# Side-chain swaps in a minibinder against a (4Fe-4S)-binding protein

The target was a (4Fe-4S)-binding protein, or possibly one domain of it, from Syntrophobacterales bacterium CG23_combo_of_CG06-09_8_20_14_all_48_27.

Target sequence: MKGSDFCLLVTEPTPFGLNDLKLAVEMVRKLGVPLGVLINCSDIGDRKVWQYCEIEKIPLLMEIPFERRIAVAYSKGVPLVEEIPEYRKRFQDLYCHMENKVREKSE

Starting 88-residue binder: NPSSFFAAVYLFGGGGEPIPFSLKRSDGESRARALERAIRTLSVLISLLSIAYENTKSDKARRNIKKMIKEFKQARRQLLRELKEARQ

In silico complex, binder last:
Amino acid sequence: MKGSDFCLLVTEPTPFGLNDLKLAVEMVRKLGVPLGVLINCSDIGDRKVWQYCEIEKIPLLMEIPFERRIAVAYSKGVPLVEEIPEYRKRFQDLYCHMENKVREKSE
Amino acid sequence: NPSSFFAAVYLFGGGGEPIPFSLKRSDGESRARALERAIRTLSVLISLLSIAYENTKSDKARRNIKKMIKEFKQARRQLLRELKEARQ
Repeated sequence: MKGSDFCLLVTEPTPFGLNDLKLAVEMVRKLGVPLGVLINCSDIGDRKVWQYCEIEKIPLLMEIPFERRIAVAYSKGVPLVEEIPEYRKRFQDLYCHMENKVREKSE
Repeated sequence: NPSSFFAAVYLFGGGGEPIPFSLKRSDGESRARALERAIRTLSVLISLLSIAYENTKSDKARRNIKKMIKEFKQARRQLLRELKEARQ
């Protein structure tokens, strides 16, 4: 973890996802690593994860909706970028954003 | 028993390493639903690591990322087996 560049936390907008996110944020902040959040299944559930991230000033980097093609990829155990080519650009943008944040901090 | 969820740390300077943490299953969440959530999380992380592999030039870093992808795929396979058992 020393020299860690960025921590991406993946959560879902359910009470269980929010609870796990809060615990993970507490742990990562003790390590002093910058962090951001990806919300999976973002169109299901409530808005409490968004509210939490706003209050805690945690960057919200990506949202992935729960839709049939994505659910099928999950059940097959296939990475989204292999099953759904449109997500290659989405994940590339995420990677570049995290990389830029790391460069800003190290300067 | 393994935790019902998994946080990941992505490391640009030395390759990504997960921060595994073990939590008791949240109150009221069934084992099957916890496993499903963990499987979805691993699938997202594998997708990101695949992109990271493509964007990394160092041979050592590429090997480390590939090893992590292999380990996450293995972990997901184990969780899928446990999910089948939980649904019997």

The target site comprised a strand running from Phe6 to Val10, hydrophobic helix residues such as Met27, Phe91 and Tyr95, the acidic Glu12 and Asp20, and the segment from Tyr74 to Val81. The binder met it mainly with two strands and its first helix. Every structure, gain, loss and unchanged result described here was computed rather than measured. Each step was compared with its parent, the best design up to that point.

## Serine 47 to aspartate and leucine 80 to lysine

Swapping serine 47 to aspartate and leucine 80 to lysine left predicted binding about the same. Asp47 kept serine's hydrogen bond to the target's Leu80 backbone and added one to Tyr74, while the binder's Lys80 only grazed the target. Neither swap was retained.

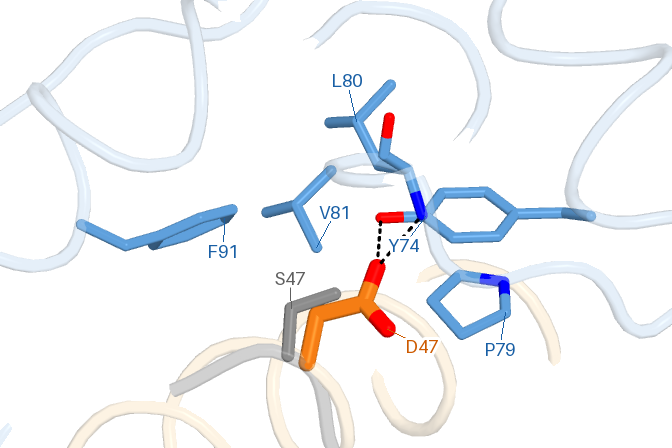
Serine 47 to aspartate, with the old side chain gray, the new one orange, and target residues including Tyr74 and Leu80 blue. Each close-up shows one of several predicted models, with close polar atoms joined by dashes; only those that persist from model to model count as bonds in the text.

## Leucine 11 to isoleucine

The calculation was indifferent to swapping leucine 11 to isoleucine, so the parent stood. This first-strand residue went from brushing target Asp5 and Phe6 to resting against Asp5, a poor partner for a hydrocarbon.

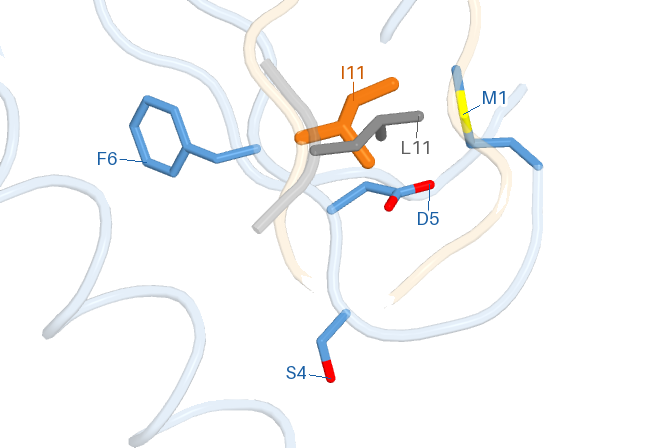
Leucine 11 to isoleucine, beside target Asp5 and Phe6.

## Serine 47 to aspartate and serine 50 to isoleucine

Changing serine 47 to aspartate and serine 50 to isoleucine was predicted to strengthen binding, and both were carried forward. On the first helix, Asp47 added hydrogen bonds to target Tyr74 and the Val81 backbone. Ile50 lay against target Pro79 and Val81, where serine had made no lasting contact. This hydrophobic packing may explain the gain, although Ile50 was never tested alone.

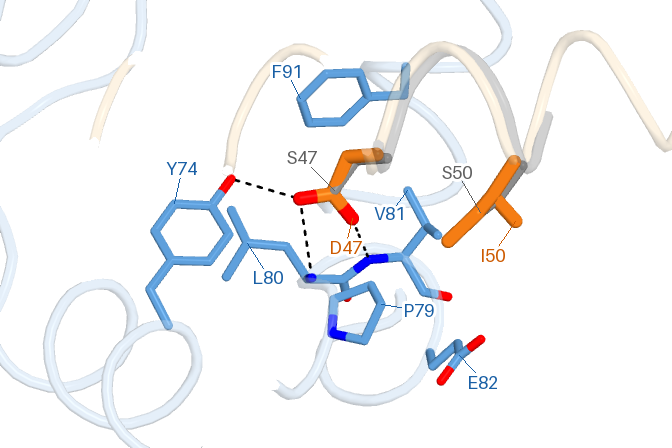
Serine 47 to aspartate and serine 50 to isoleucine, with target Tyr74, Pro79 and Val81.

## Alanine 8 to glycine

Alanine 8 to glycine was strongly favored by the calculation and entered the parent. Neither residue made much contact with the target strand, but binder Phe21 now reached target Leu9 and Val28, and binder Val44 reached target Val10, while some first-helix contacts lapsed. Removing the methyl group may have let the binder's first strand settle better against the target's.

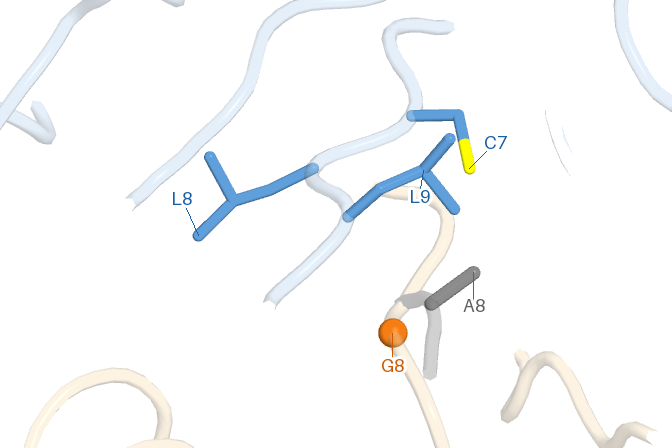
Alanine 8 to glycine, alongside target Cys7, Leu8 and Leu9.

## Glutamate 29 to methionine and alanine 38 to serine

Together, glutamate 29 to methionine and alanine 38 to serine were expected to hurt greatly and were discarded. Met29 kept the loop's contact with target Phe16 and removed a like charge near Asp20; binder position 38 had no stable partner either way. However, backbone hydrogen bonds from binder Ala7 and Val9 to the target strand disappeared. That loss may explain the result but could not be assigned to either swap.

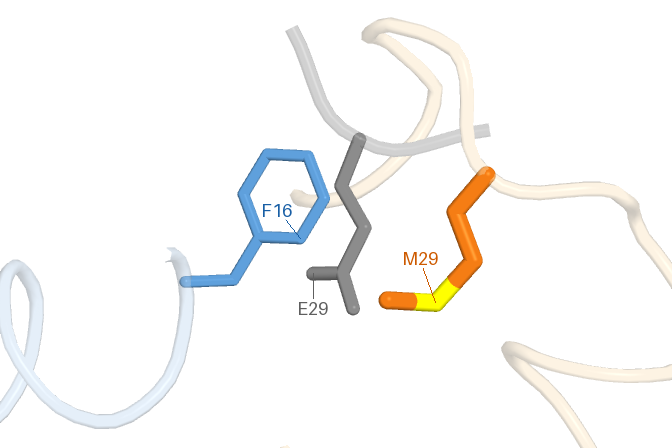
Glutamate 29 to methionine, beside target Phe16.

## Phenylalanine 21 to leucine

Phenylalanine 21 to leucine made little difference to predicted binding and was not adopted. From the second strand, leucine still touched target Ala24 and Met27 but no longer reached Leu9 or Val28, suggesting that a smaller hydrophobic group sufficed.

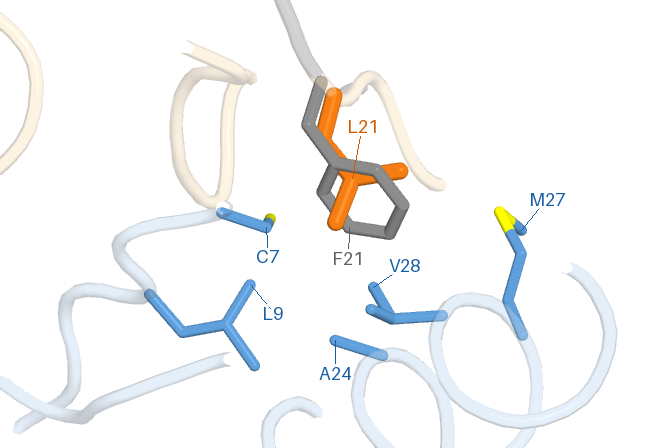
Phenylalanine 21 to leucine, among target Leu9, Ala24, Met27 and Val28.

## Leucine 11 to isoleucine and serine 26 to glutamate

The calculation disfavored leucine 11 to isoleucine combined with serine 26 to glutamate, and the parent stayed. Ile11 preserved the parent's backbone bond to target Phe6 and contact with Met98, whereas Glu26 lost serine's contact with target Phe16. The loop swap was thus a plausible cause, though it was not isolated.

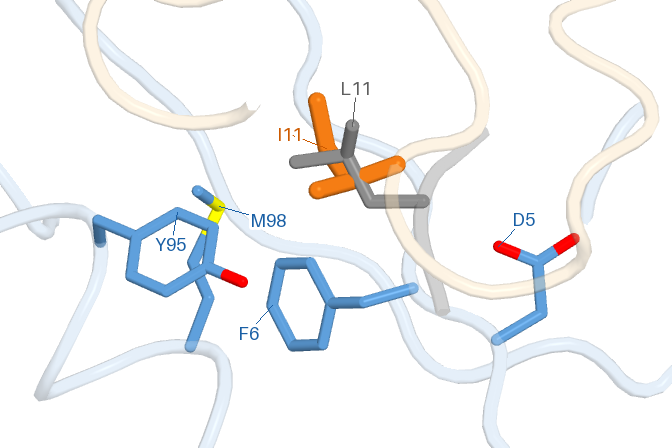
Leucine 11 to isoleucine, with target Asp5, Phe6, Tyr95 and Met98.

## Glycine 14 to arginine

Glycine 14 to arginine was predicted to weaken binding and was dropped. Arginine formed a salt bridge and a backbone hydrogen bond with target Asp5, which glycine had only skimmed. Binder Phe21 and Leu23, however, lost target Leu9 and Ala24, respectively, perhaps costing more than the ion pair supplied.

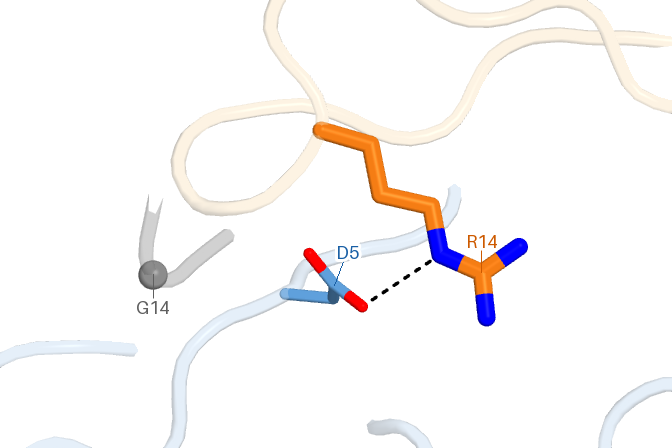
Glycine 14 to arginine near target Asp5, with the old binder overlaid on the new pose.

## Arginine 37 to histidine

Arginine 37 to histidine was heavily disfavored by the calculation and set aside. Arginine had lain against target Glu12 and Phe16 and formed a salt bridge with Asp20. Histidine, shorter and mostly neutral, hydrogen-bonded to Glu12 but lost the other two, suggesting that this acidic patch needed reach and positive charge.

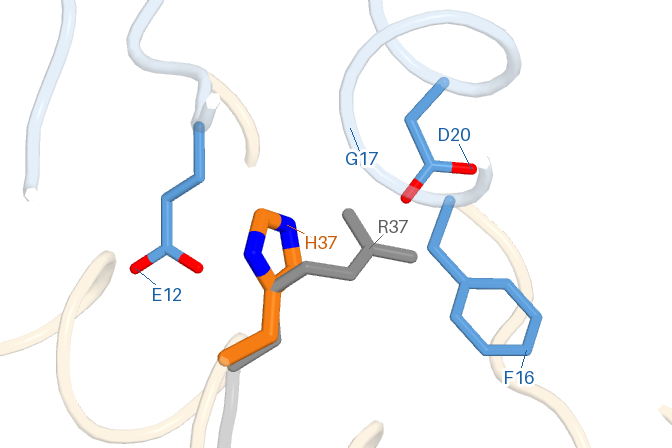
Arginine 37 to histidine, facing target Glu12, Phe16 and Asp20.

## Glycine 13 to lysine

Swapping glycine 13 to lysine was expected to hurt, so glycine remained. A faint contact with target Asp5 became a backbone hydrogen bond, but binder Phe21 left target Leu9, Met27 and Val28. As at position 14, replacing a flexible loop glycine may have displaced the second strand.

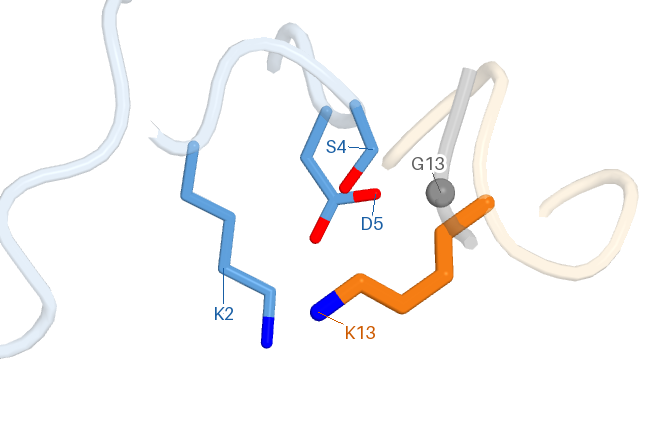
Glycine 13 to lysine, near target Lys2, Ser4 and Asp5.

## Leucine 11 to isoleucine and serine 30 to threonine

Pairing leucine 11 to isoleucine with serine 30 to threonine weakened predicted binding, and neither was kept. Binder position 11 lost target Phe6 and Met98, while position 30 had no persistent contact before or after. Ile11 had held those contacts alongside Glu26, so it could not clearly be blamed alone.

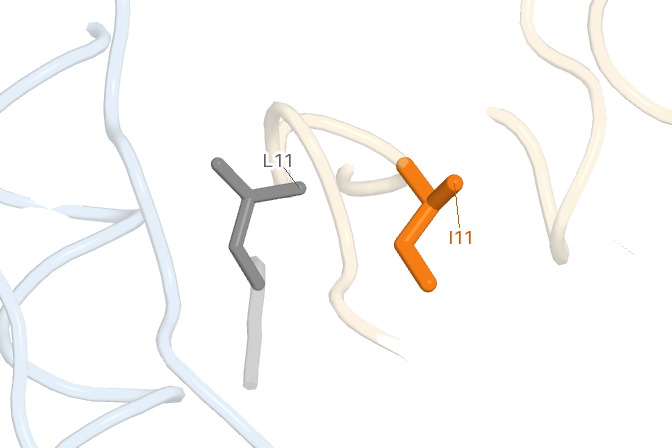
Leucine 11 to isoleucine, with the old binder overlaid on the new pose and no target residue near enough to show.

## Leucine 11 to alanine

Leucine 11 to alanine was predicted to weaken binding sharply and was rejected. Alanine touched target Ser4 instead of Phe6 and Met98. Binder Ala7 also lost its backbone bond to target Val10, and binder Tyr10 left target Leu31 and Val33. Leucine's bulk probably helped to hold the whole strand in place.

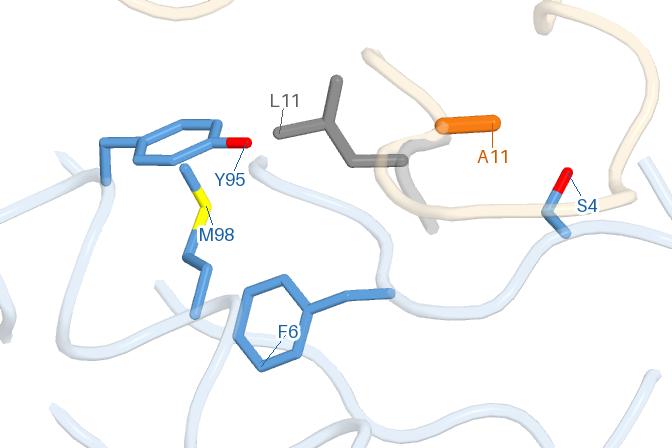
Leucine 11 to alanine, with target Ser4, Phe6 and Met98.

## Leucine 45 to glutamine

The calculation strongly disfavored leucine 45 to glutamine, leaving the parent unchanged. Leucine had rested against target Val10, which glutamine scarcely reached. A polar amide was probably ill suited to this hydrophobic spot.

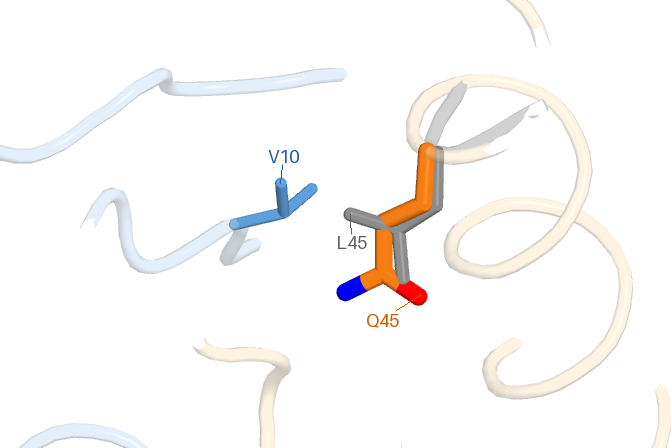
Leucine 45 to glutamine, beside target Val10.

## Glutamate 29 to lysine

Glutamate 29 to lysine was expected to hurt severely and was not retained. Although the swap removed a negative charge near target Asp20, lysine found no steady partner and lost target Phe16. The binder's second strand also shed hydrophobic contacts. Repulsion between Lys29 and the binder's own Arg37 was one possible cause.

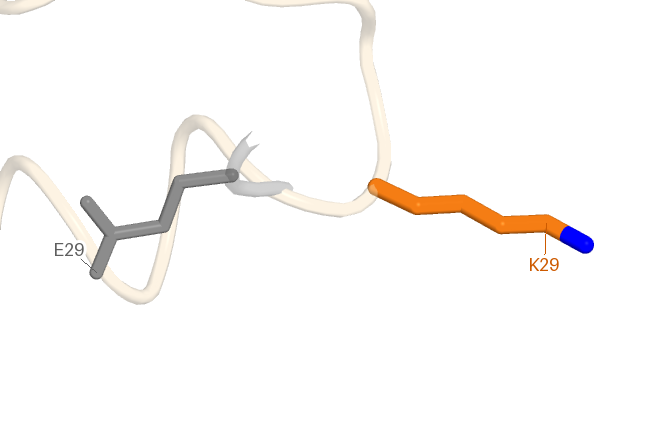
Glutamate 29 to lysine, with the old binder superimposed on the new pose and no target residue within drawing range.

## Aspartate 47 to asparagine and glutamate 54 to leucine

Weaker binding was predicted for aspartate 47 to asparagine with glutamate 54 to leucine, and both were dropped. Asn47 kept the bonds to the target backbone but lost the one to Tyr74, while Leu54 gave up the salt bridge to target Arg88. Either loss could have mattered.

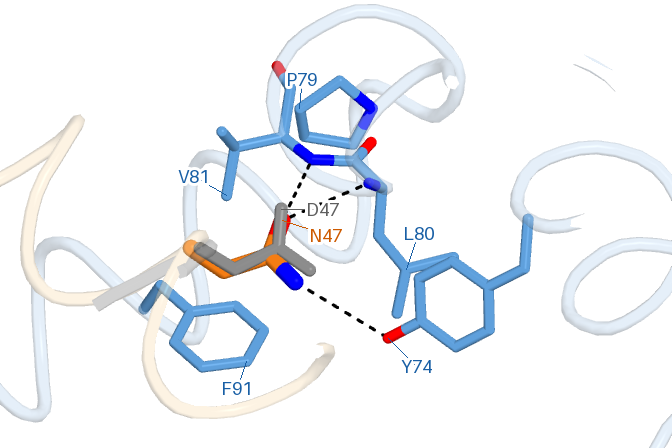
Aspartate 47 to asparagine, with target Tyr74, Leu80 and Val81.

## Asparagine 55 to methionine

Asparagine 55 to methionine was disfavored by the calculation and left out. Methionine kept the contact with target Tyr95 and added Gln92, while binder Ile51 traded target Tyr95 for Arg88. These contacts did not readily explain the decline.

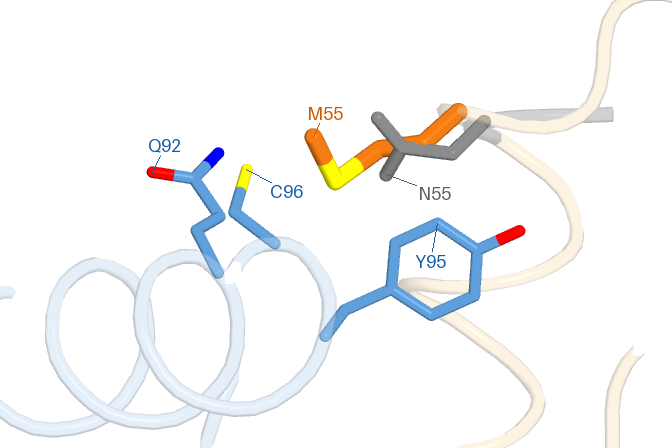
Asparagine 55 to methionine, near target Gln92 and Tyr95.

## Glycine 8, aspartate 47 and isoleucine 50 together

The best design combined alanine 8 to glycine, serine 47 to aspartate and serine 50 to isoleucine. It was strongly favored over the start by the calculation, and its interface was predicted with confidence.

Final sequence: NPSSFFAGVYLFGGGGEPIPFSLKRSDGESRARALERAIRTLSVLIDLLIIAYENTKSDKARRNIKKMIKEFKQARRQLLRELKEARQ

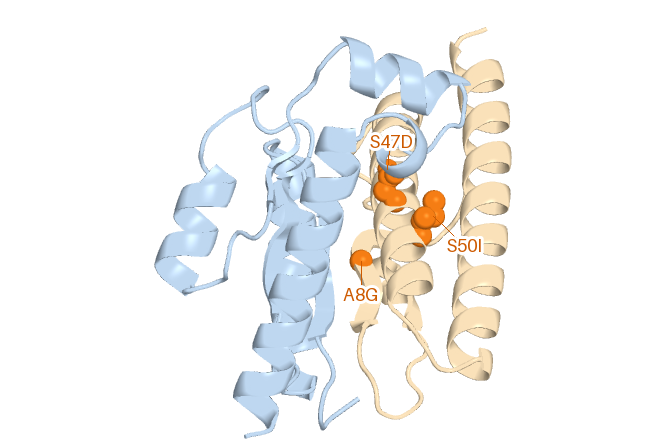
The final complex, with the target pale blue, the binder pale orange and the changed side chains as orange spheres.

The predictions favored a binder strand paired through positions 7, 9 and 11 with target Val10, Leu8 and Phe6, carrying glycine at 8 and leucine at 11. Binder Tyr10, Phe12, Val44, Leu48 and Ile51 covered hydrophobic surface but were never varied, and position 21 accepted phenylalanine or leucine. On the first helix, the preferred set was Arg37 at the target's acidic patch, Leu45 against target Val10, Asp47 and Ile50 along the target's Tyr74 to Val81 segment, and Glu54 opposite target Arg88, although the last three were tested only in paired swaps.

The calculations argued against shrinking binder position 11 to alanine, making 45 polar, or placing histidine at 37, lysine at 29, methionine at 55 or long basic side chains at 13 and 14. New local contacts generally brought no predicted benefit when the binder's strands lost their pairing or packing.